Mutating a helical minibinder against a KTSC domain-containing protein

The target is a KTSC domain-containing protein from Bacteroidota, possibly a single domain of it: MPSSVVSSYSYDGDTETLRITYVSGMVYDYKKVPLEVYQAMKATTSKGTFLNKYIKGNFEFERVEGSVRHALRPPGGPVRSG

The starting design is a 93-residue minibinder: MIREFREALRLFRENPRNYREAIRMLRSLYRILRRERLLSPEIRELIGEIIDDIEDYARDGRPPPNFFAMLEMDIDQLIALIRIARRRRRRRQ

A model of the two together, with the target as the first chain:
Amino acid sequence: MPSSVVSSYSYDGDTETLRITYVSGMVYDYKKVPLEVYQAMKATTSKGTFLNKYIKGNFEFERVEGSVRHALRPPGGPVRSG
Amino acid sequence: MIREFREALRLFRENPRNYREAIRMLRSLYRILRRERLLSPEIRELIGEIIDDIEDYARDGRPPPNFFAMLEMDIDQLIALIRIARRRRRRRQ
Repeated sequence: MPSSVVSSYSYDGDTETLRITYVSGMVYDYKKVPLEVYQAMKATTSKGTFLNKYIKGNFEFERVEGSVRHALRPPGGPVRSG
Repeated sequence: MIREFREALRLFRENPRNYREAIRMLRSLYRILRRERLLSPEIRELIGEIIDDIEDYARDGRPPPNFFAMLEMDIDQLIALIRIARRRRRRRQ
């Protein structure tokens, strides 16, 4: 599927955890994802399709909860130090 | 309408022959969202993915091990995307 539903992704090789941030604002950690699988996802032009076919149903995942309550107040933009 | 879809999914989970009701509810939801000008590209793609996954399950007989957990994740994302679409529509008025 198109990557339009995935906002960003990151991978931690030490824990073999693939973190996906969806455009909905939801974040999921996929567990025990081998580096080779992550590298294959990076190499493909259809990352959303790869995620759907090869990762989403085949690896344990956890929803990452936490700072959603403050997601409406981005730290970005001009910062004035006073 | 999201409630009716969740109920249709429970029936599908209990008896896979009920998959047509779940798909029918998703297509009904699609038409309502389109009429209400809430059908973002992301929502359209997600609904299509859910329908494809349900049809593949009904045909294949060997779904991925986390199939129903994956569907619950998709429903949660769909709800979140609809909330975003409602906020965007409100700002245009």

The site combines strand residues of the target, including Y22, M26, Y28 and F61, with the loops around S4, S24 and K56 and a helix carrying N52. Binder helix 4 lies across the strands, with M73 against target Y28, K56 and F61, and D74 in a salt bridge with target K56. Binder helix 3 reaches the target's N-terminus, and the loop between these helices meets target G57.

All structures and binding changes here come from computational prediction, with nothing measured in the lab. Each variant is built on the best design so far, the incumbent, and compared with it. Mutations are always in the binder, and target residues are labelled as such.

With M73V, D76E and L81V, all in helix 4, predicted binding is about the same. V73 keeps target Y28 and F61 but trades K56 for Y22, E76 leaves target M26 for a salt bridge with target R69, and the shorter V81 gives up target S24. The whole binder shifts, gaining hydrogen bonds to target S3 and S4 while losing packing elsewhere, so the changes may cancel. The starting design stays.

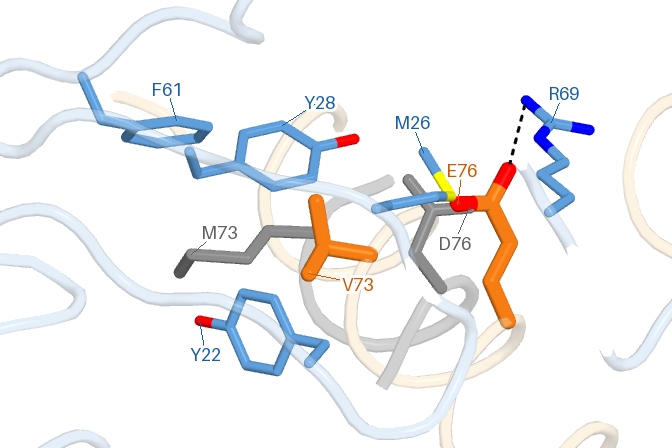
M73V and D76E near target Y22, M26, Y28, F61 and R69, with the old binder laid onto the new pose, old side chains gray, new ones orange and target residues blue. These views use one predicted model apiece and draw its polar contacts as dashes; the discussion ignores those that don't recur across predictions.

E45H, D52S, D74E and A80S also leave predicted binding essentially unchanged, and are not kept. In helix 3, H45 loses the hydrogen bond to target S4, while position 52 had little contact to lose. In helix 4, E74 preserves the salt bridge to target K56 and S80 hydrogen bonds to the backbone of target S24. Either acid seems acceptable at 74.

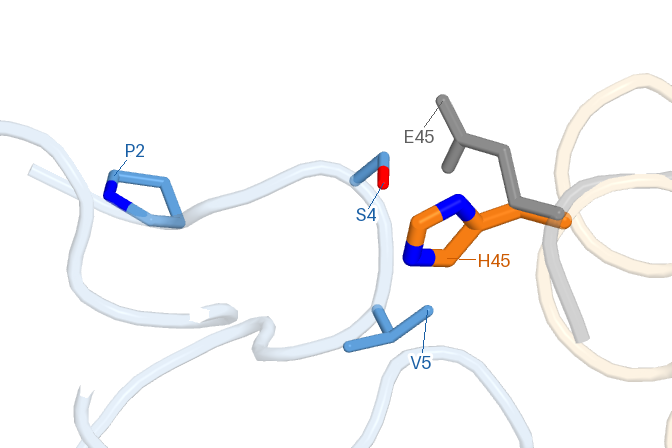
E45H beside target P2, S4 and V5.

The variant with Q77H and L81V is expected to be a weaker binder. Q77 and L81 lay against target Y22 and S24 respectively, but the variant cannot be placed reliably, so its contacts are unknown. Since L81V was tolerated earlier in other company, suspicion leans toward the histidine.

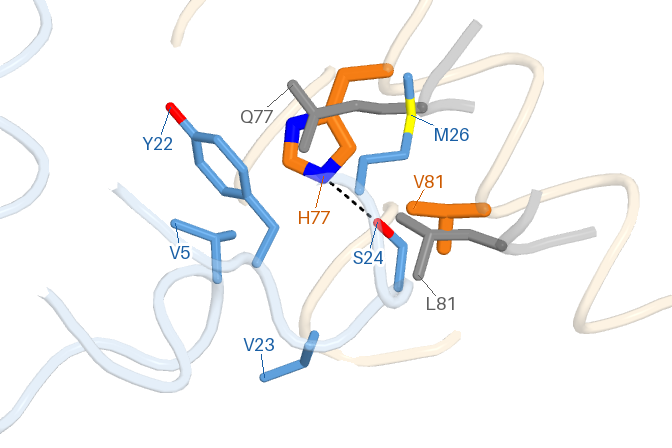
Q77H and L81V with target V5, Y22, V23, S24 and M26.

P64K and M73S make predicted binding stronger, and this variant becomes the incumbent. In the binder's loop, proline merely rested on target G57. Lysine lies along target G57 and N58 and hydrogen bonds to the backbone of target N52, K53 and K56, whose carbonyl oxygens are natural partners for an ammonium group. S73 retains target Y28 and F61 but loses K56. The lysine is the likelier source of the gain, although the mutations are not tested apart.

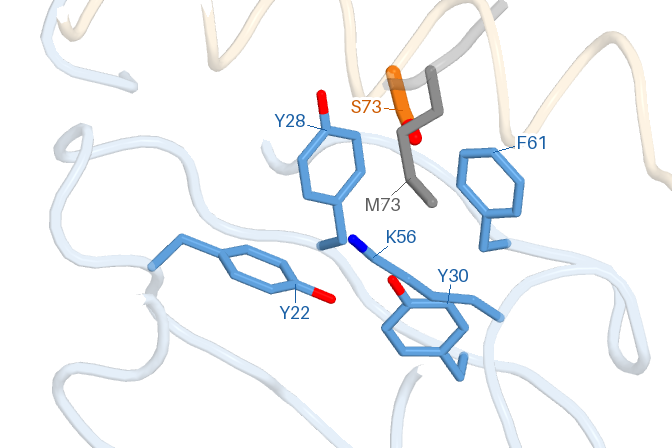
M73S among target Y22, Y28, Y30, K56 and F61.

A69P and A80E, in helix 4, make no real difference to predicted binding, so the incumbent stands. Proline sits against target F61 as alanine did. Glutamate reaches target S24 and M26, which A80 only grazed, but the added contact brings no evident benefit.

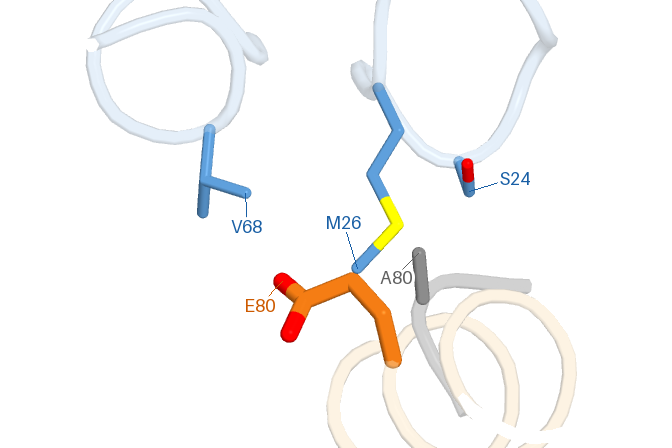
A80E near target S24, M26 and V68.

For M70Q, S73M, D76E and R83E, predicted binding is weaker. Q70 keeps the methionine's contacts with target K56 and G57 and adds hydrogen bonds to target Y30 and the G57 backbone. M73 adds target Y22, E76 exchanges target M26 for a hydrogen bond to target Y28, and position 83 stays clear of the interface. Burying polar groups beside aromatic rings may cost more than the bonds repay, and binder Q77 also slips off target S24 and Y28.

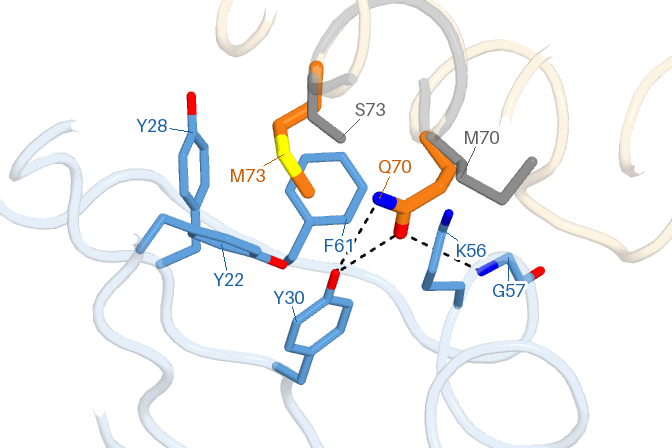
M70Q and S73M with target Y22, Y28, Y30, K56, G57 and F61.

E42K, E45Q, P65I and D76E yield what is expected to be a much weaker binder. Previously E42 touched target V23, E45 hydrogen bonded to target S4, P65 skimmed target G57 and N58, and D76 met target M26. No dependable arrangement emerges for the variant. Making helix 3 more positive and removing a loop-stiffening proline are both plausible causes.

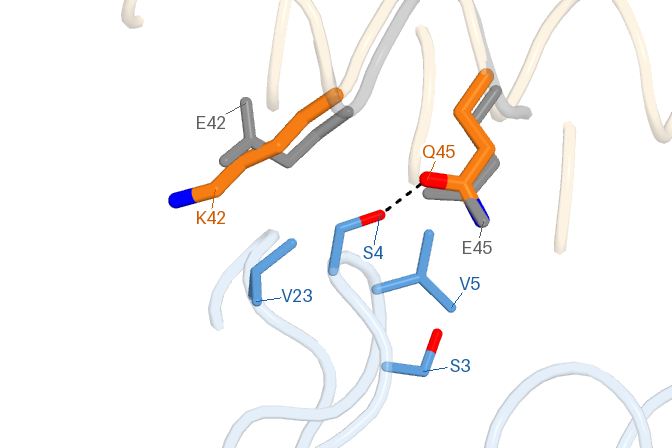
E45Q and E42K near target S3, S4, V5 and V23.

With S73T, D76E and R83L, predicted binding is much weaker. T73 touches target Y28 and F61 just as serine did. E76 keeps target M26 and adds a hydrogen bond to target Y28 and a salt bridge to target R63, while L83 brushes target L72. Binder E49 and Q77 lose some packing, but the contacts do not explain so large a drop.

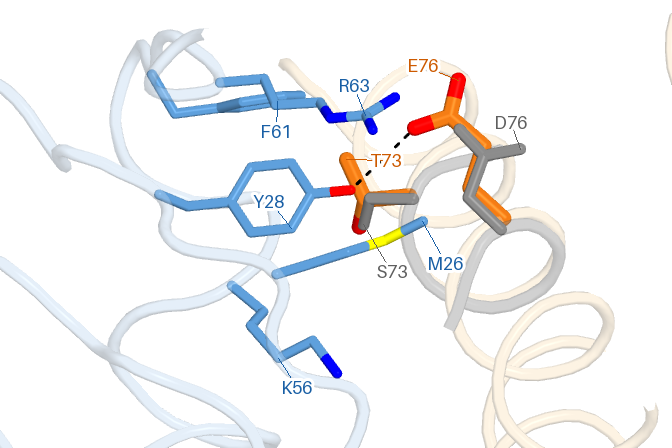
S73T and D76E beside target M26, Y28, K56, F61 and R63.

A8V, L71F, S73M and Q77E together give much weaker predicted binding. Positions 8 and 71 have no lasting contact with the target, so any effect probably comes through the binder's fold. M73 regains target K56. E77 stays by target Y22 and M26 and hydrogen bonds to target S24, but loses target Y28. A charge may be costly in this partly nonpolar spot, where glutamine offered a neutral amide.

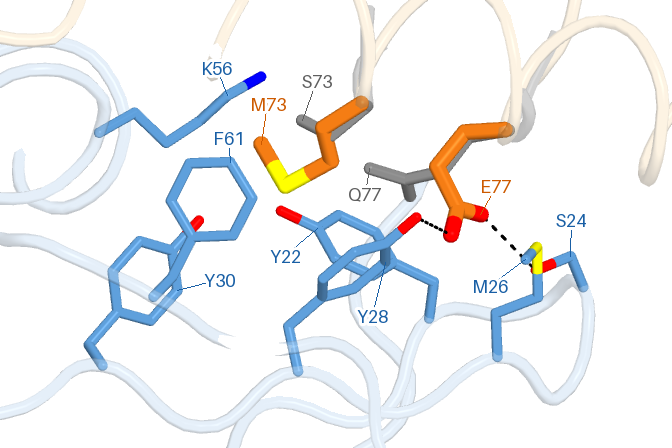
Q77E and S73M among target Y22, S24, M26, Y28, Y30, K56 and F61.

The variant carrying E42I, Q77F, A80R and L81H is expected to be a far weaker binder. All the original residues faced the stretch from target Y22 to Y28, with Q77 tucked against target Y22, S24, M26 and Y28. Bulkier side chains could crowd this patch, though the new complex is too uncertain to show it.

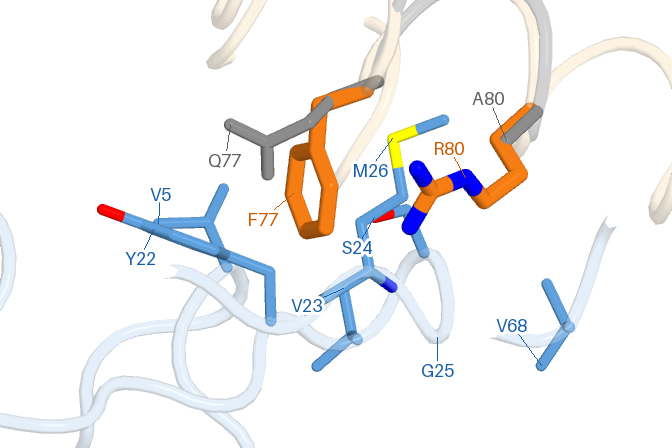
Q77F and A80R, laid onto the earlier design's pose, with target V5, Y22, V23, S24, G25, M26 and V68.

With E49D, D53N and S73M, predicted binding is stronger, and all three pass into a new incumbent. In helix 3, the shorter D49 still touches target N52 but gives up its hydrogen bond there and its salt bridge to target K56. N53 now hydrogen bonds to target N52, where D53 made no steady contact. M73 spans target Y28, K56 and F61, a good fit for a flexible nonpolar chain. Yet S73M also appeared in two variants with weaker predicted binding, so the credit belongs to the combination.

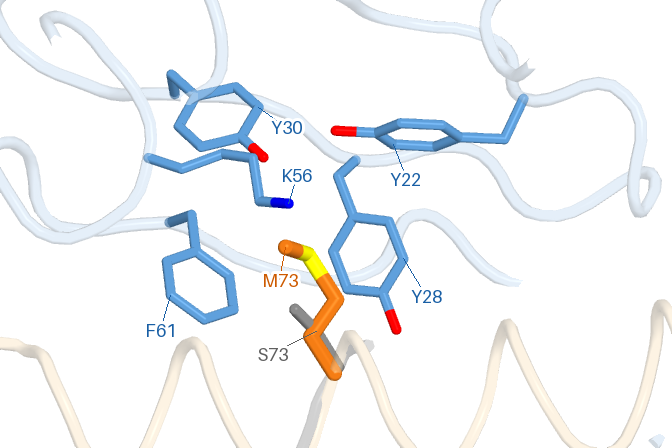
S73M among target Y22, Y28, Y30, K56 and F61.

Y19F and D60T leave predicted binding where it was and are not carried forward. Neither position, one in helix 2 and the other in the loop, engages the target before or after.

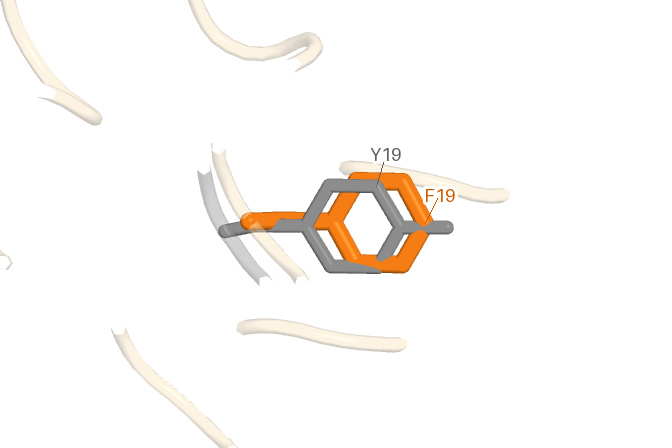
Y19F, with no target residue close enough to draw.

E42D, D49R, N66V and Q77G make predicted binding much weaker. In the incumbent, E42 meets target S4, V5 and V23, D49 meets target N52, N66 shares a backbone hydrogen bond with target G57, and Q77 hydrogen bonds to target S24. The variant has no trustworthy placement. Glycine removes the side chain at 77 and tends to loosen a helix, while arginine reverses a charge near target K56, and either could matter.

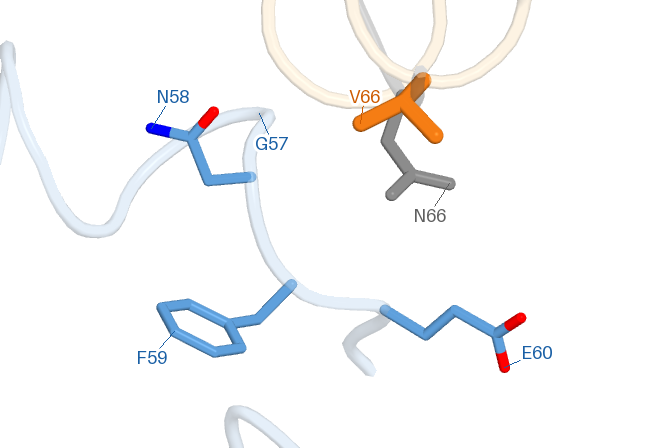
N66V, laid onto the earlier design's pose, beside target G57, N58, F59 and E60.

Combining E45R, D49E and M73P gives a design expected to be a much weaker binder. It replaces the glutamate that hydrogen bonded to target S3 and S4 and the methionine covering target Y28 and F61, and its own contacts cannot be read with confidence. Earlier incumbents carried E49, so the likelier causes are the charge reversal at 45 and a proline within helix 4.

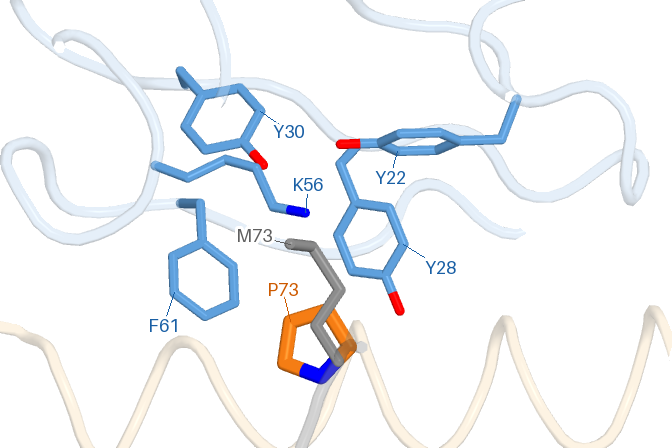
M73P near target Y22, Y28, Y30, K56 and F61.

The variant with E42A, A69P, A80E and R89L is expected to be a stronger binder and takes over as incumbent. A42 keeps target V5 while releasing S4 and V23. P69 stays on target F61, E80 settles against target S24 and M26, and L89, like the arginine, has no steady partner. A69P and A80E were neutral on an earlier background, which hints at E42A or R89L. Removing a carboxylate from between the target's valines would make chemical sense, but no variant isolates it.

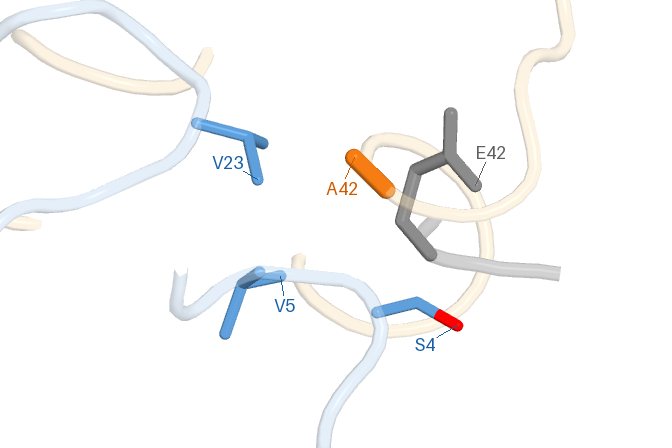
E42A beside target S4, V5 and V23.

After F67Y, D74P and E80R, predicted binding is far weaker. F67 had only glancing contact with target G57, whereas D74 paired with target K56 and E80 lay on target S24 and M26. No reliable complex is modelled, but proline is a natural suspect, since it both removes the salt bridge and interrupts the helix's backbone hydrogen bonding.

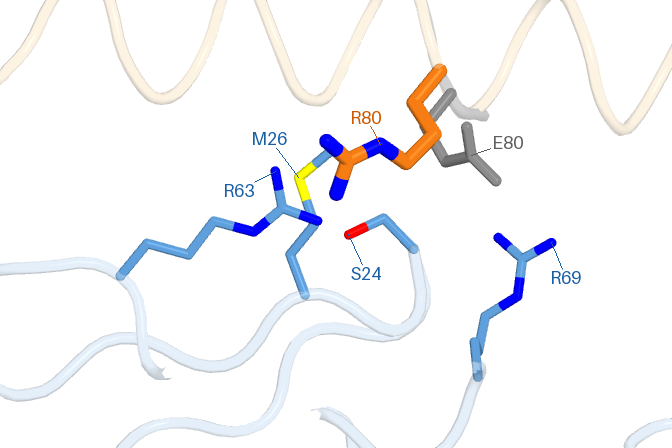
E80R, laid onto the earlier design's pose, with target S24, M26, R63 and R69.

D74N, E80Y and L81Q likewise give much weaker predicted binding. N74 replaces the salt bridge with hydrogen bonds to target N52 and K56. Y80 leaves target M26 and reaches target R69 and L72, while Q81 hardly meets target V23 and loses S24. Binder K64 also loses its bonds to the backbone of target N52 and K56, and binder E45 a bond to target S4, suggesting that the disturbance spreads across the interface.

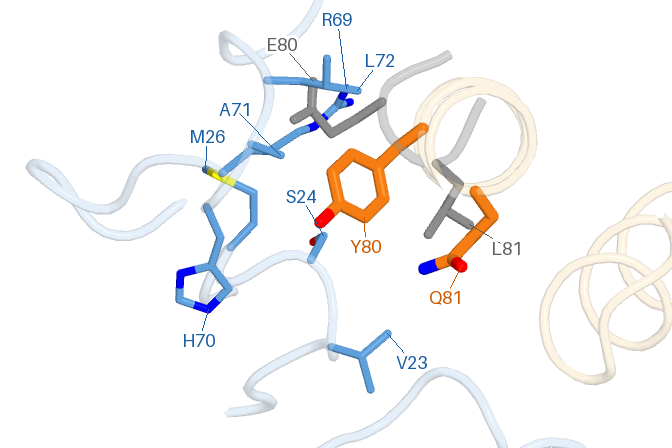
E80Y and L81Q near target V23, S24, M26, R69, H70, A71 and L72.

With K64R and E80A, predicted binding holds about level, and the incumbent remains. Arginine still hydrogen bonds to the backbone of target N52 and K56, though not K53, so another long cation appears to serve. A80 largely withdraws from target S24 and M26, again suggesting that the glutamate's packing contributes little.

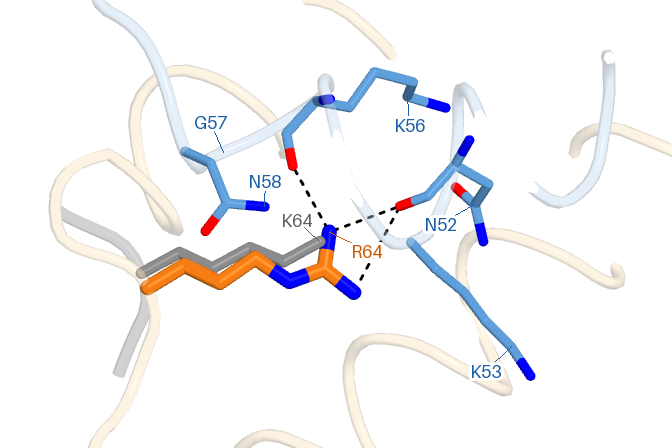
K64R with target N52, K53, K56, G57 and N58.

N66S, Q77S, E80W and I84T produce weaker predicted binding. S66 retains the backbone hydrogen bond to target G57 but loses target E60, and W80 swaps target M26 for L72. The shorter S77 no longer holds target Y22, S24 or M26, and T84 falls away from target S24. Thinner coverage of this patch is a reasonable explanation.

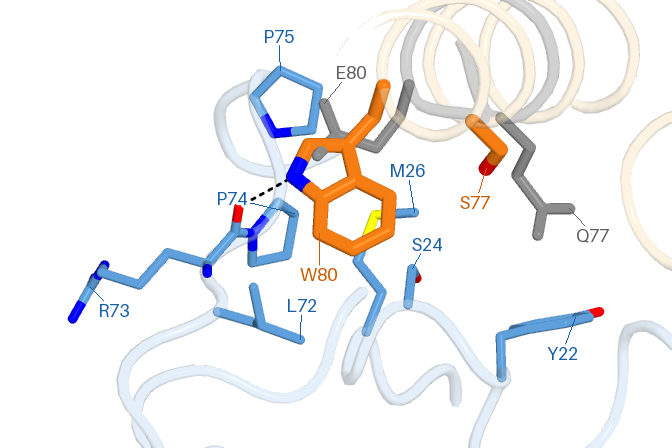
E80W and Q77S near target Y22, S24, M26, L72, R73, P74 and P75.

The best design overall carries E42A, E49D, D53N, P64K, A69P, A80E and R89L, with its original M73 restored, and is expected to be a much stronger binder than the start: MIREFREALRLFRENPRNYREAIRMLRSLYRILRRERLLSPAIRELIGDIIDNIEDYARDGRPKPNFFPMLEMDIDQLIELIRIARRRLRRRQ

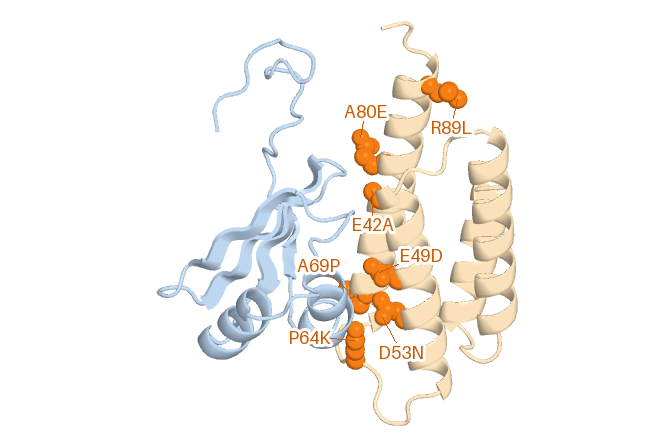
The final complex, with the target pale blue, the binder pale orange and side chains that differ from the start as orange spheres.

The predictions favor a binder that holds the target's K56 loop with polar groups and covers the neighboring strands, although mutations always came in groups and each preference is an inference. At that loop, they favor lysine or arginine at binder position 64 to meet the target backbone, an acid at 74 to pair with target K56, and a backbone hydrogen bond from 66 to target G57. Methionine at 73 suits target Y28 and F61, though serine and valine were tolerated in some combinations. Around target S24 they favor the neutral amide of binder Q77, every replacement of which accompanied weaker predicted binding, with nonpolar L81 and I84 alongside. On binder helix 3, the favored combination has a small residue at 42 against target V5, E45 bonding to target S3 and S4, and D49 and N53 at target N52.

The predictions argue against proline at binder positions 73 and 74, positive charges at 42, 45 and 49, and bulky residues at 80. They also give no reason to lengthen D76 to glutamate, whose extra polar contacts never came with stronger predicted binding.